The starting design is a nanobody modeled against a bacterial outer membrane protein of the OmpH family, where it sits across a mostly helical surface. All the complexes described here are computer models, and every outcome is a prediction drawn from them rather than a measurement.

Target: MWLQSNAIPATVSPVFMKKSLSILFALTLAAPIAAFAQGTAKIGTVDMQRAFKEYNKTKEAEVKINDAKNAAKKEYDDRAEAYKRALDEINNLNKQLESPALSADKKTGMAKERDDKIANIKSMEREISDFRQTRERQLQEQLMRMREGIVKEITDVVMEKVKAKSLDFVLDKSGISINGVPVVLYAPDNIDFTNEIIDTLNKPGRATASTASNKKTAASASTTPAARAKP

Starting nanobody: QVQLQESGGGLVQPGGSLRLSCAASGRISSNALVSWFRQAPGKEREFVAVALLGSDVAFYADSVQGRFTVSRDDAKNTVYLQMNSLKPEDTAVYYCAIREGDRSSGDYDYWGQGTQVTVSS

Folding the sequences together gives this model.
Amino acid sequence: MWLQSNAIPATVSPVFMKKSLSILFALTLAAPIAAFAQGTAKIGTVDMQRAFKEYNKTKEAEVKINDAKNAAKKEYDDRAEAYKRALDEINNLNKQLESPALSADKKTGMAKERDDKIANIKSMEREISDFRQTRERQLQEQLMRMREGIVKEITDVVMEKVKAKSLDFVLDKSGISINGVPVVLYAPDNIDFTNEIIDTLNKPGRATASTASNKKTAASASTTPAARAKP
Amino acid sequence: QVQLQESGGGLVQPGGSLRLSCAASGRISSNALVSWFRQAPGKEREFVAVALLGSDVAFYADSVQGRFTVSRDDAKNTVYLQMNSLKPEDTAVYYCAIREGDRSSGDYDYWGQGTQVTVSS
């Protein structure tokens, strides 16, 4: 008397579940597999290095940096002239101290004045050195900010063309691998849109986001981001 | 992961010329900031020159202005320092450095090992 329970009244549940699953699986598997097998990727190439070099804003940045460099040089030259005048004062005191007509008290007073001026000269030397180093660093930071703004503008135009052309991938032809060889070993010329990017960037009257894309500092707030309505 | 390799240093007579190279063994931005520094024995490291890759922008320390020129080979991502009218005061180890990031400290991302330049009779 074992209840040899045939522990499978499961015939009701399994049959119903099987029918429902079979229908859903068949529809799902057929559609996705067919879609993947039919696709062809649309690929484009851009020479980002050439786009950077030929963008008019890169040339404008060169002018701006040159102007900042010349202003820094003028400030340095003014400080150097003040230092030269301070040296001349010390030299004049040294010549006066050689006079045999001076009293001992007068010589002591003039030597102290000279020594105080010598200490001031050393302070001026440190200030000139600090000014030069600070301006060199500031010019390098300005270069980096200008570069970052230019790269962003080029990248934004590339993304516009990706959307317009329905591209799946864009490769940078100027990319170099870790092994020192081009990342793009071959691409046919007809998929390259570098000239189109440069033409768009350099189009006369294009001022839409050129200054606004760099603005996050209060002092350099954009002059007005006028043309791109979409935030 | 980027390593910088300077080359072209050596011994030269006063008034002579050398050309230093800075080549990266790895990916660098095609518009990176590349600088040259030098350090003489017992002195602080000093700035020599900077170039913005992908442009004609470069500027120089006053001590080398008119004698040194930065140039580049875009195909190799290599920067050169042409040193003319060399003086004994130019004797130093020369380093290149590359800055690509927007790090707030102003530090350079990669540094080379240096190449010795010696100017003597």

Residues are numbered consecutively along each chain, not by an antibody scheme. In the binder's CDR1 loop, Ser29 and Asn31 hydrogen-bond to target Arg147. From CDR2, Leu52, Val57 and Phe59 gather around target Leu143. In CDR3, Arg99 forms a salt bridge with target Glu141, and Tyr108 hydrogen-bonds to target Gln140.

## Step 1: Positions 29, 35 and 54

What happens when the binder takes on Ser29Ile/Ser35Glu/Gly54Asp? The combination is predicted to weaken binding, and the starting design remains the baseline. Isoleucine has no hydroxyl to continue Ser29's hydrogen bond to target Arg147, while the other mutations put negative charges where contact was marginal. The variant cannot be placed reliably, so these are only possible causes.

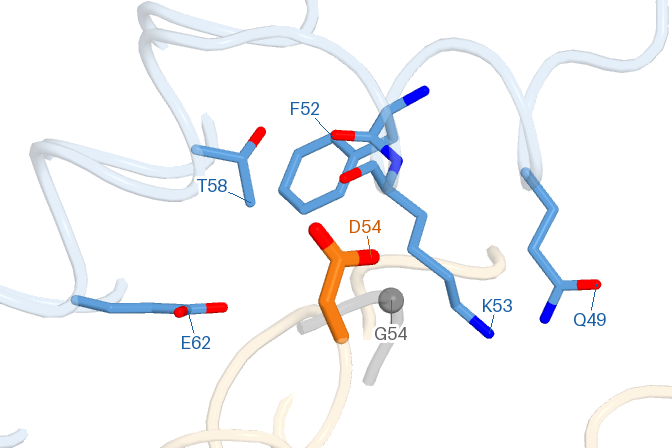
Gly54Asp is overlaid on the earlier pose near target Phe52 and Lys53, with the old residue in gray, the new in orange and the target in blue. In every panel, a dashed line is a polar contact in that particular model; a bond that most other predictions lack is treated as absent in the text.

## Step 2: Positions 33, 54 and 59

How does Leu33Phe/Gly54Met/Phe59Pro fare? It ranks lower and is dropped. Binder Leu33 and Phe59 both rest on target Leu143 in the baseline. Enlarging one might crowd that patch, while proline removes the other's aromatic ring and constrains the backbone. With no dependable model of the complex, the blame cannot be divided.

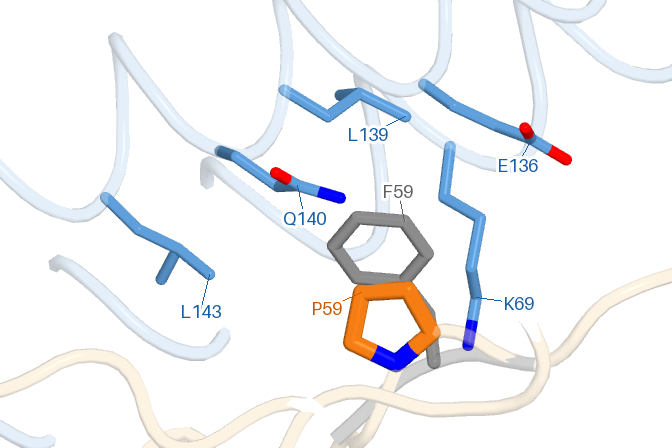
Phe59Pro is superimposed on the earlier pose beside target Lys69 and Leu143.

## Step 3: Positions 30, 33 and 54

What about Ser30His/Leu33Ile/Gly54Ser? This set is computed to be unfavorable, so the baseline stands. Binder Ser30 lies against target Gln49, and Leu33 against target Gln140 and Leu143. Histidine needs more room, and isoleucine branches closer to the backbone than leucine. Either could disturb the fit, but the variant's position is too uncertain to tell.

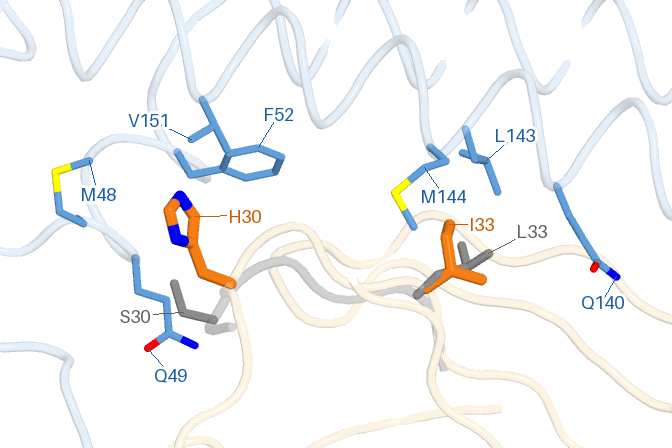
Leu33Ile and Ser30His are shown on the earlier pose with target Gln49, Gln140 and Leu143.

## Step 4: Position 57

What difference does the single extra carbon of Val57Ile make? It is predicted to strengthen binding greatly, and it enters the baseline. Valine touches target Glu62, Ile65 and Leu143; isoleucine keeps Glu62 and Leu143 but trades Ile65 for Ala61. Elsewhere, binder Asn31 stops packing against target Arg147, and binder Phe59 leaves target Leu143. The longer hydrophobic side chain probably fills the space between the target's helices better, though the contacts alone do not explain so large a gain.

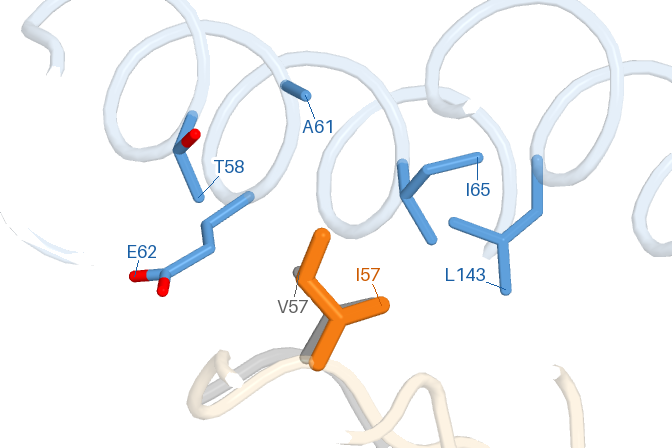
Val57Ile is shown among target Ala61, Glu62, Ile65 and Leu143.

## Step 5: Position 56

Next door, what does Asp56Ser do? It is predicted to be tolerated, with no real change, and is not kept. The binder's aspartate only grazes target Glu62, whereas serine hydrogen-bonds to it. Replacing a like charge with a hydrogen bond sounds attractive, but a bond at the rim may merely substitute for one made with water.

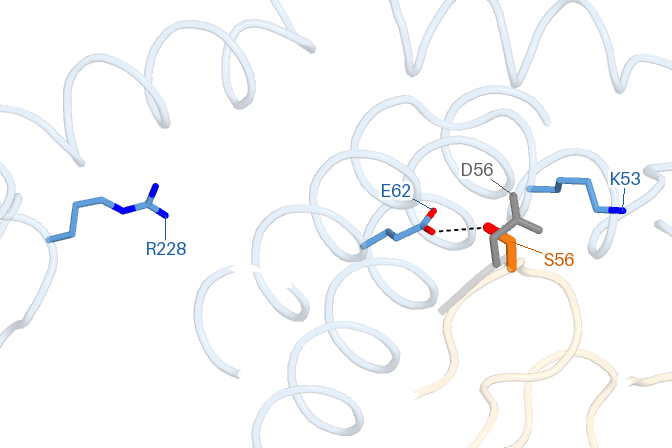
Asp56Ser appears with target Lys53 and Glu62.

## Step 6: Position 31

How does the interface respond to Asn31Asp? The variant ranks far lower and is set aside. Binder Asn31 rests on target Phe52 and hydrogen-bonds to target Arg147 through both side chain and backbone. Aspartate keeps the Phe52 contact and the backbone bond, and now packs and forms a salt bridge with Arg147. The contacts therefore do not account for the loss. One possibility is that stripping water from a charge beside an aromatic ring costs more than the salt bridge repays.

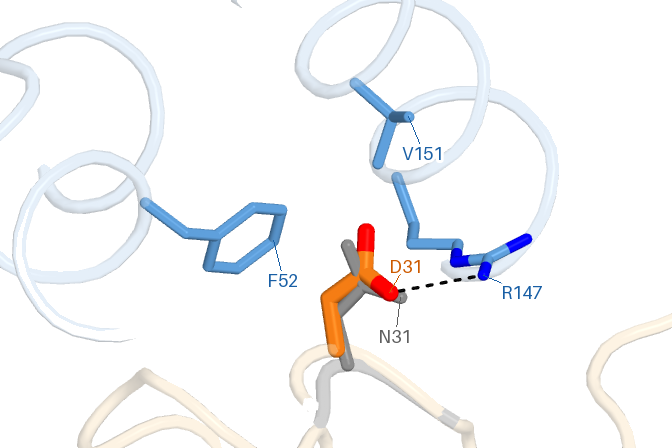
Asn31Asp is drawn next to target Phe52, Arg147 and Val151.

## Step 7: Positions 56, 57 and 102

Where does Asp56Gly/Ile57Leu/Asp102Tyr lead? It is predicted to be highly damaging, and the baseline is unchanged. Both binder aspartates make little contact, whereas Ile57 fits against target Ala61, Glu62 and Leu143. Leucine's different branching or glycine's flexibility could unsettle that fit, but no trustworthy pose emerges and no mutation is isolated.

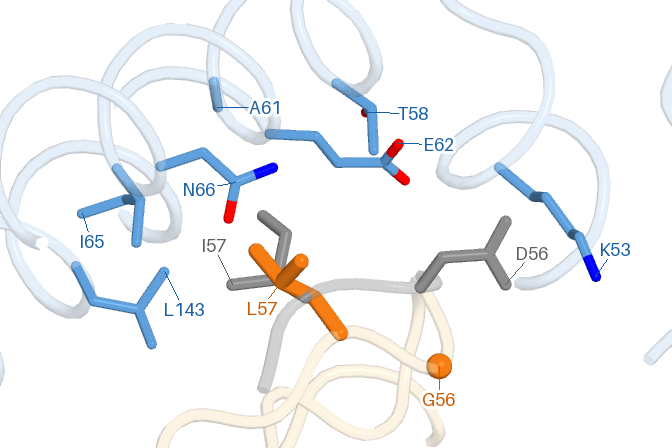
Ile57Leu and Asp56Gly are overlaid on the earlier pose near target Ala61, Glu62 and Leu143.

## Step 8: Position 54

What follows from Gly54Ile on its own? It ranks about level with the baseline, which stays. Glycine hardly reaches the target, while isoleucine settles against target Gln49 and Phe52, and the binder shifts. Its Arg27, Asn31 and Val50 gain packing on target Ile178, Arg147 and Leu139, respectively. However, its Ser29 and Asn31 lose side-chain hydrogen bonds to Arg147, and its Phe47 leaves target Gln140. Gains and losses appear to cancel.

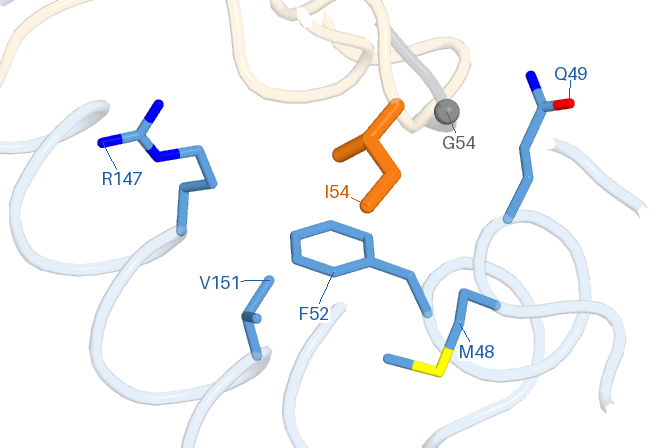
Gly54Ile is shown alongside target Gln49, Phe52 and Arg147.

## Step 9: Position 54 again

And Gly54Arg, at the same spot? This mutation is predicted to weaken binding sharply and is discarded. The modeling finds no convincing placement. Since isoleucine is accommodated, merely having a side chain is not the problem. Arginine's length, or its positive charge near target Lys53, may be.

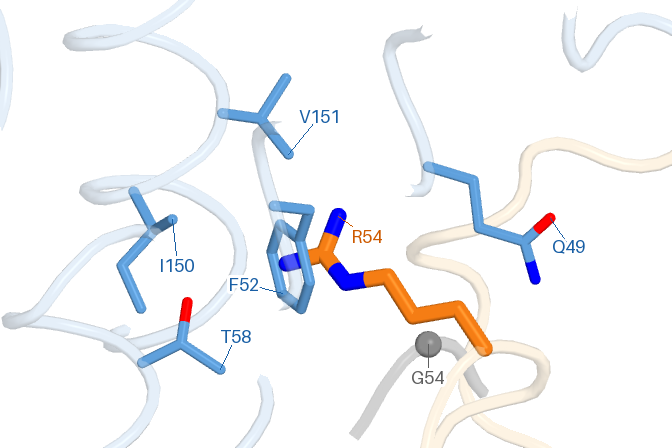
Gly54Arg is superimposed on the earlier pose near target Gln49, Phe52 and Thr58.

## Step 10: Position 99

In CDR3, what is the effect of Arg99Trp? It is predicted to be advantageous and joins Ile57 in the baseline. Arginine pairs with target Glu141 and leans on target Met144. Tryptophan gives up the salt bridge but lies against Met144, Arg147 and Glu148. Binder Leu33 also gains contact with Arg147, and binder Tyr108 with Met144. A broad ring covering methionine and the carbon stems of charged residues seems to be worth more here than the ion pair.

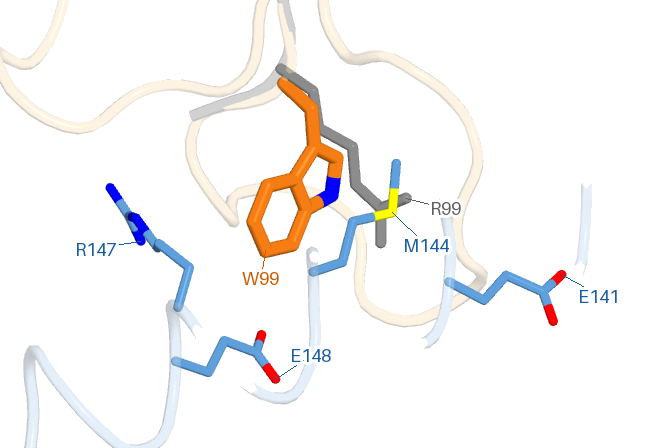
Arg99Trp is drawn with target Glu141, Met144, Arg147 and Glu148.

## Step 11: Position 59

What changes with Phe59Leu? The predicted binding stays much the same, and phenylalanine is retained. In the current baseline the ring touches target Ile65, Leu139 and Gln140. Leucine keeps Ile65 and Leu139 and reaches Lys69 instead of Gln140. This suggests that hydrophobic coverage matters more here than aromaticity.

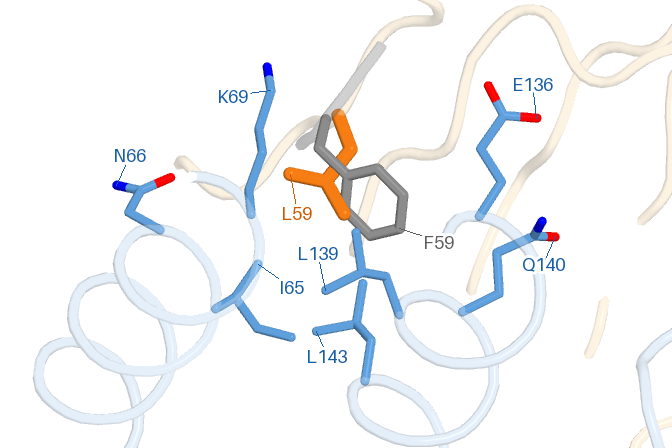
Phe59Leu appears among target Ile65, Lys69, Leu139 and Gln140.

## Step 12: Positions 26, 30 and 55

How does Gly26Met/Ser30Asn/Ser55Arg compare? It is computed to be strongly unfavorable and goes no further. Binder Ser30 sits against target Gln49, while Gly26 just brushes target Ile178, and Ser55 target Phe52 and Thr58. All the replacements are larger, so crowding is plausible, but there is no reliable structure to confirm it.

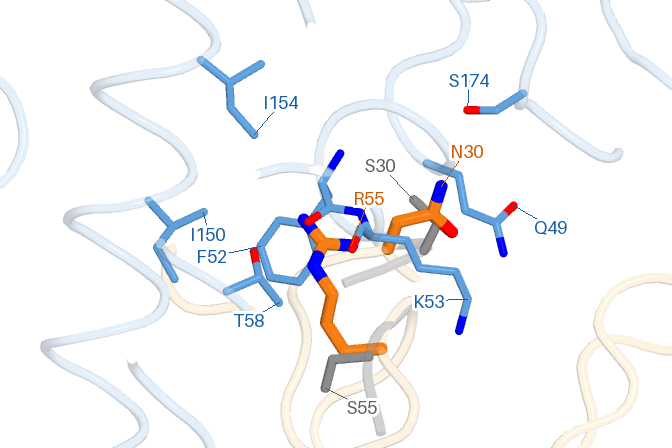
Ser55Arg and Ser30Asn are overlaid on the earlier pose with target Gln49, Phe52 and Thr58.

## Step 13: Positions 52, 54 and 56

What comes of Leu52Val/Gly54Leu/Asp56Leu? The variant ranks far below the baseline and is abandoned. Binder Leu52 spans target Phe52, Leu143 and Arg147, and valine may be too short to do so. The new leucines also add bulk to the loop, which may outweigh removing Asp56's charge near target Glu62. The pose is unresolved, leaving the cause open.

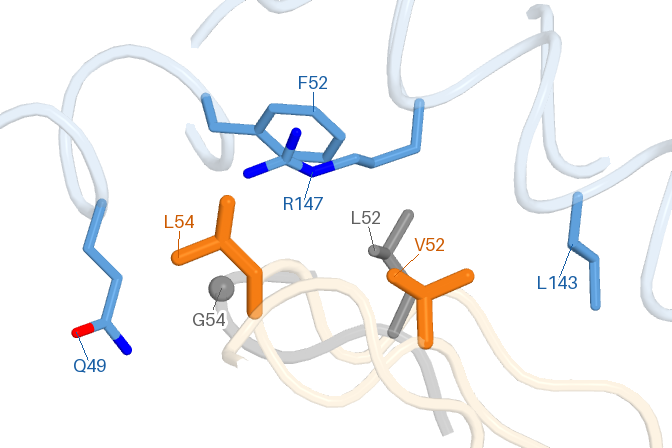
Leu52Val and Gly54Leu are shown with target Phe52, Leu143 and Arg147.

## Step 14: Position 53

What does Leu53Arg bring? A large loss of binding is predicted, so leucine stays. Binder Leu53 only skims target Phe52; arginine finds no consistent partner, and the whole binder moves. The leucine may support the loop's shape, a role that its sparse contact with the target would not reveal.

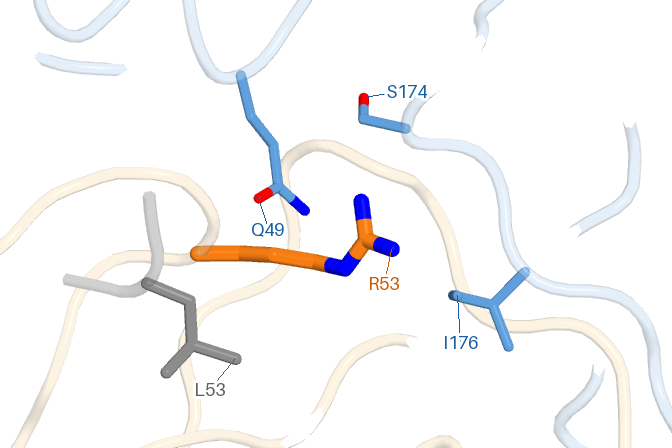
Leu53Arg is drawn near target Gln49, Ser174 and Ile176.

## Step 15: Positions 26, 99 and 100

How does Gly26Glu/Trp99Phe/Glu100Gln turn out? It ranks higher and becomes the baseline. Binder Glu26, like glycine, scarcely meets target Ile178. Phe99 keeps target Met144 and Glu148 but lets go of Arg147, while Gln100 preserves the backbone hydrogen bond to Arg147. Elsewhere, binder Asp74 and Asn77 now reach target Ile176 and Ile178, and binder Asp107 forms a salt bridge with target Arg137. These added contacts may explain the gain, but no single mutation can be credited.

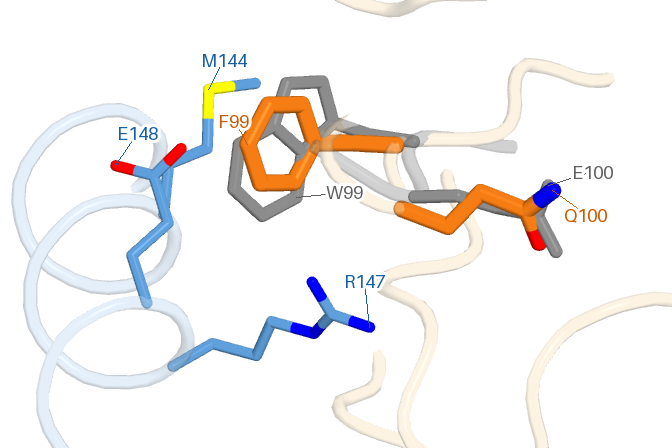
Trp99Phe and Glu100Gln are shown beside target Met144, Arg147 and Glu148.

## What the target asks of a binder

The best design carries Gly26Glu/Val57Ile/Arg99Phe/Glu100Gln relative to the start. It is predicted to bind far more strongly, and its interface is modeled with confidence.

Final nanobody: QVQLQESGGGLVQPGGSLRLSCAASERISSNALVSWFRQAPGKEREFVAVALLGSDIAFYADSVQGRFTVSRDDAKNTVYLQMNSLKPEDTAVYYCAIFQGDRSSGDYDYWGQGTQVTVSS

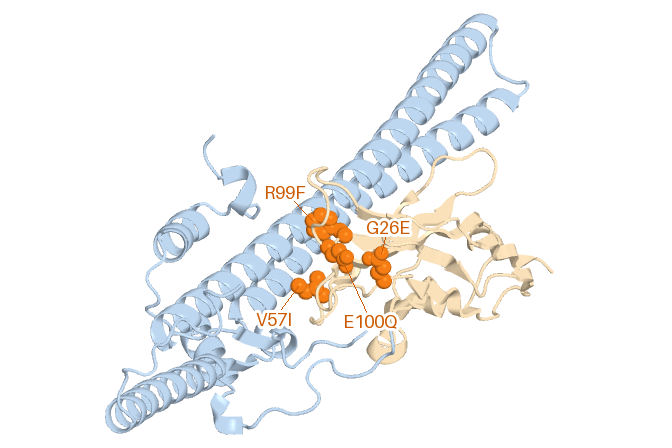
The final complex shows the target in pale blue, the binder in pale orange and the side chains that differ from the start as orange spheres.

The predictions favor well-fitted hydrophobic side chains over the target's helices. The clearest cases are isoleucine at binder position 57, against target Ala61, Glu62 and Leu143, and an aromatic ring at 99, over target Met144 and Glu148. Binder position 59 accepts phenylalanine or leucine near target Leu139. Leucines at binder positions 33 and 52 complete the core, although neither was varied alone.

Target Arg147 is the polar anchor, held by binder Ser29, Asn31 and the backbone at 100, and the models strongly prefer neutral asparagine to aspartate at 31. Binder Tyr108 and Asp107 add polar links to target Gln140 and Arg137.

The predictions argue against arginine at binder position 53 or 54, and against changing several residues at once around the packed core of CDR1 and CDR2. They also show that a new hydrogen bond or salt bridge is no guarantee of a better design.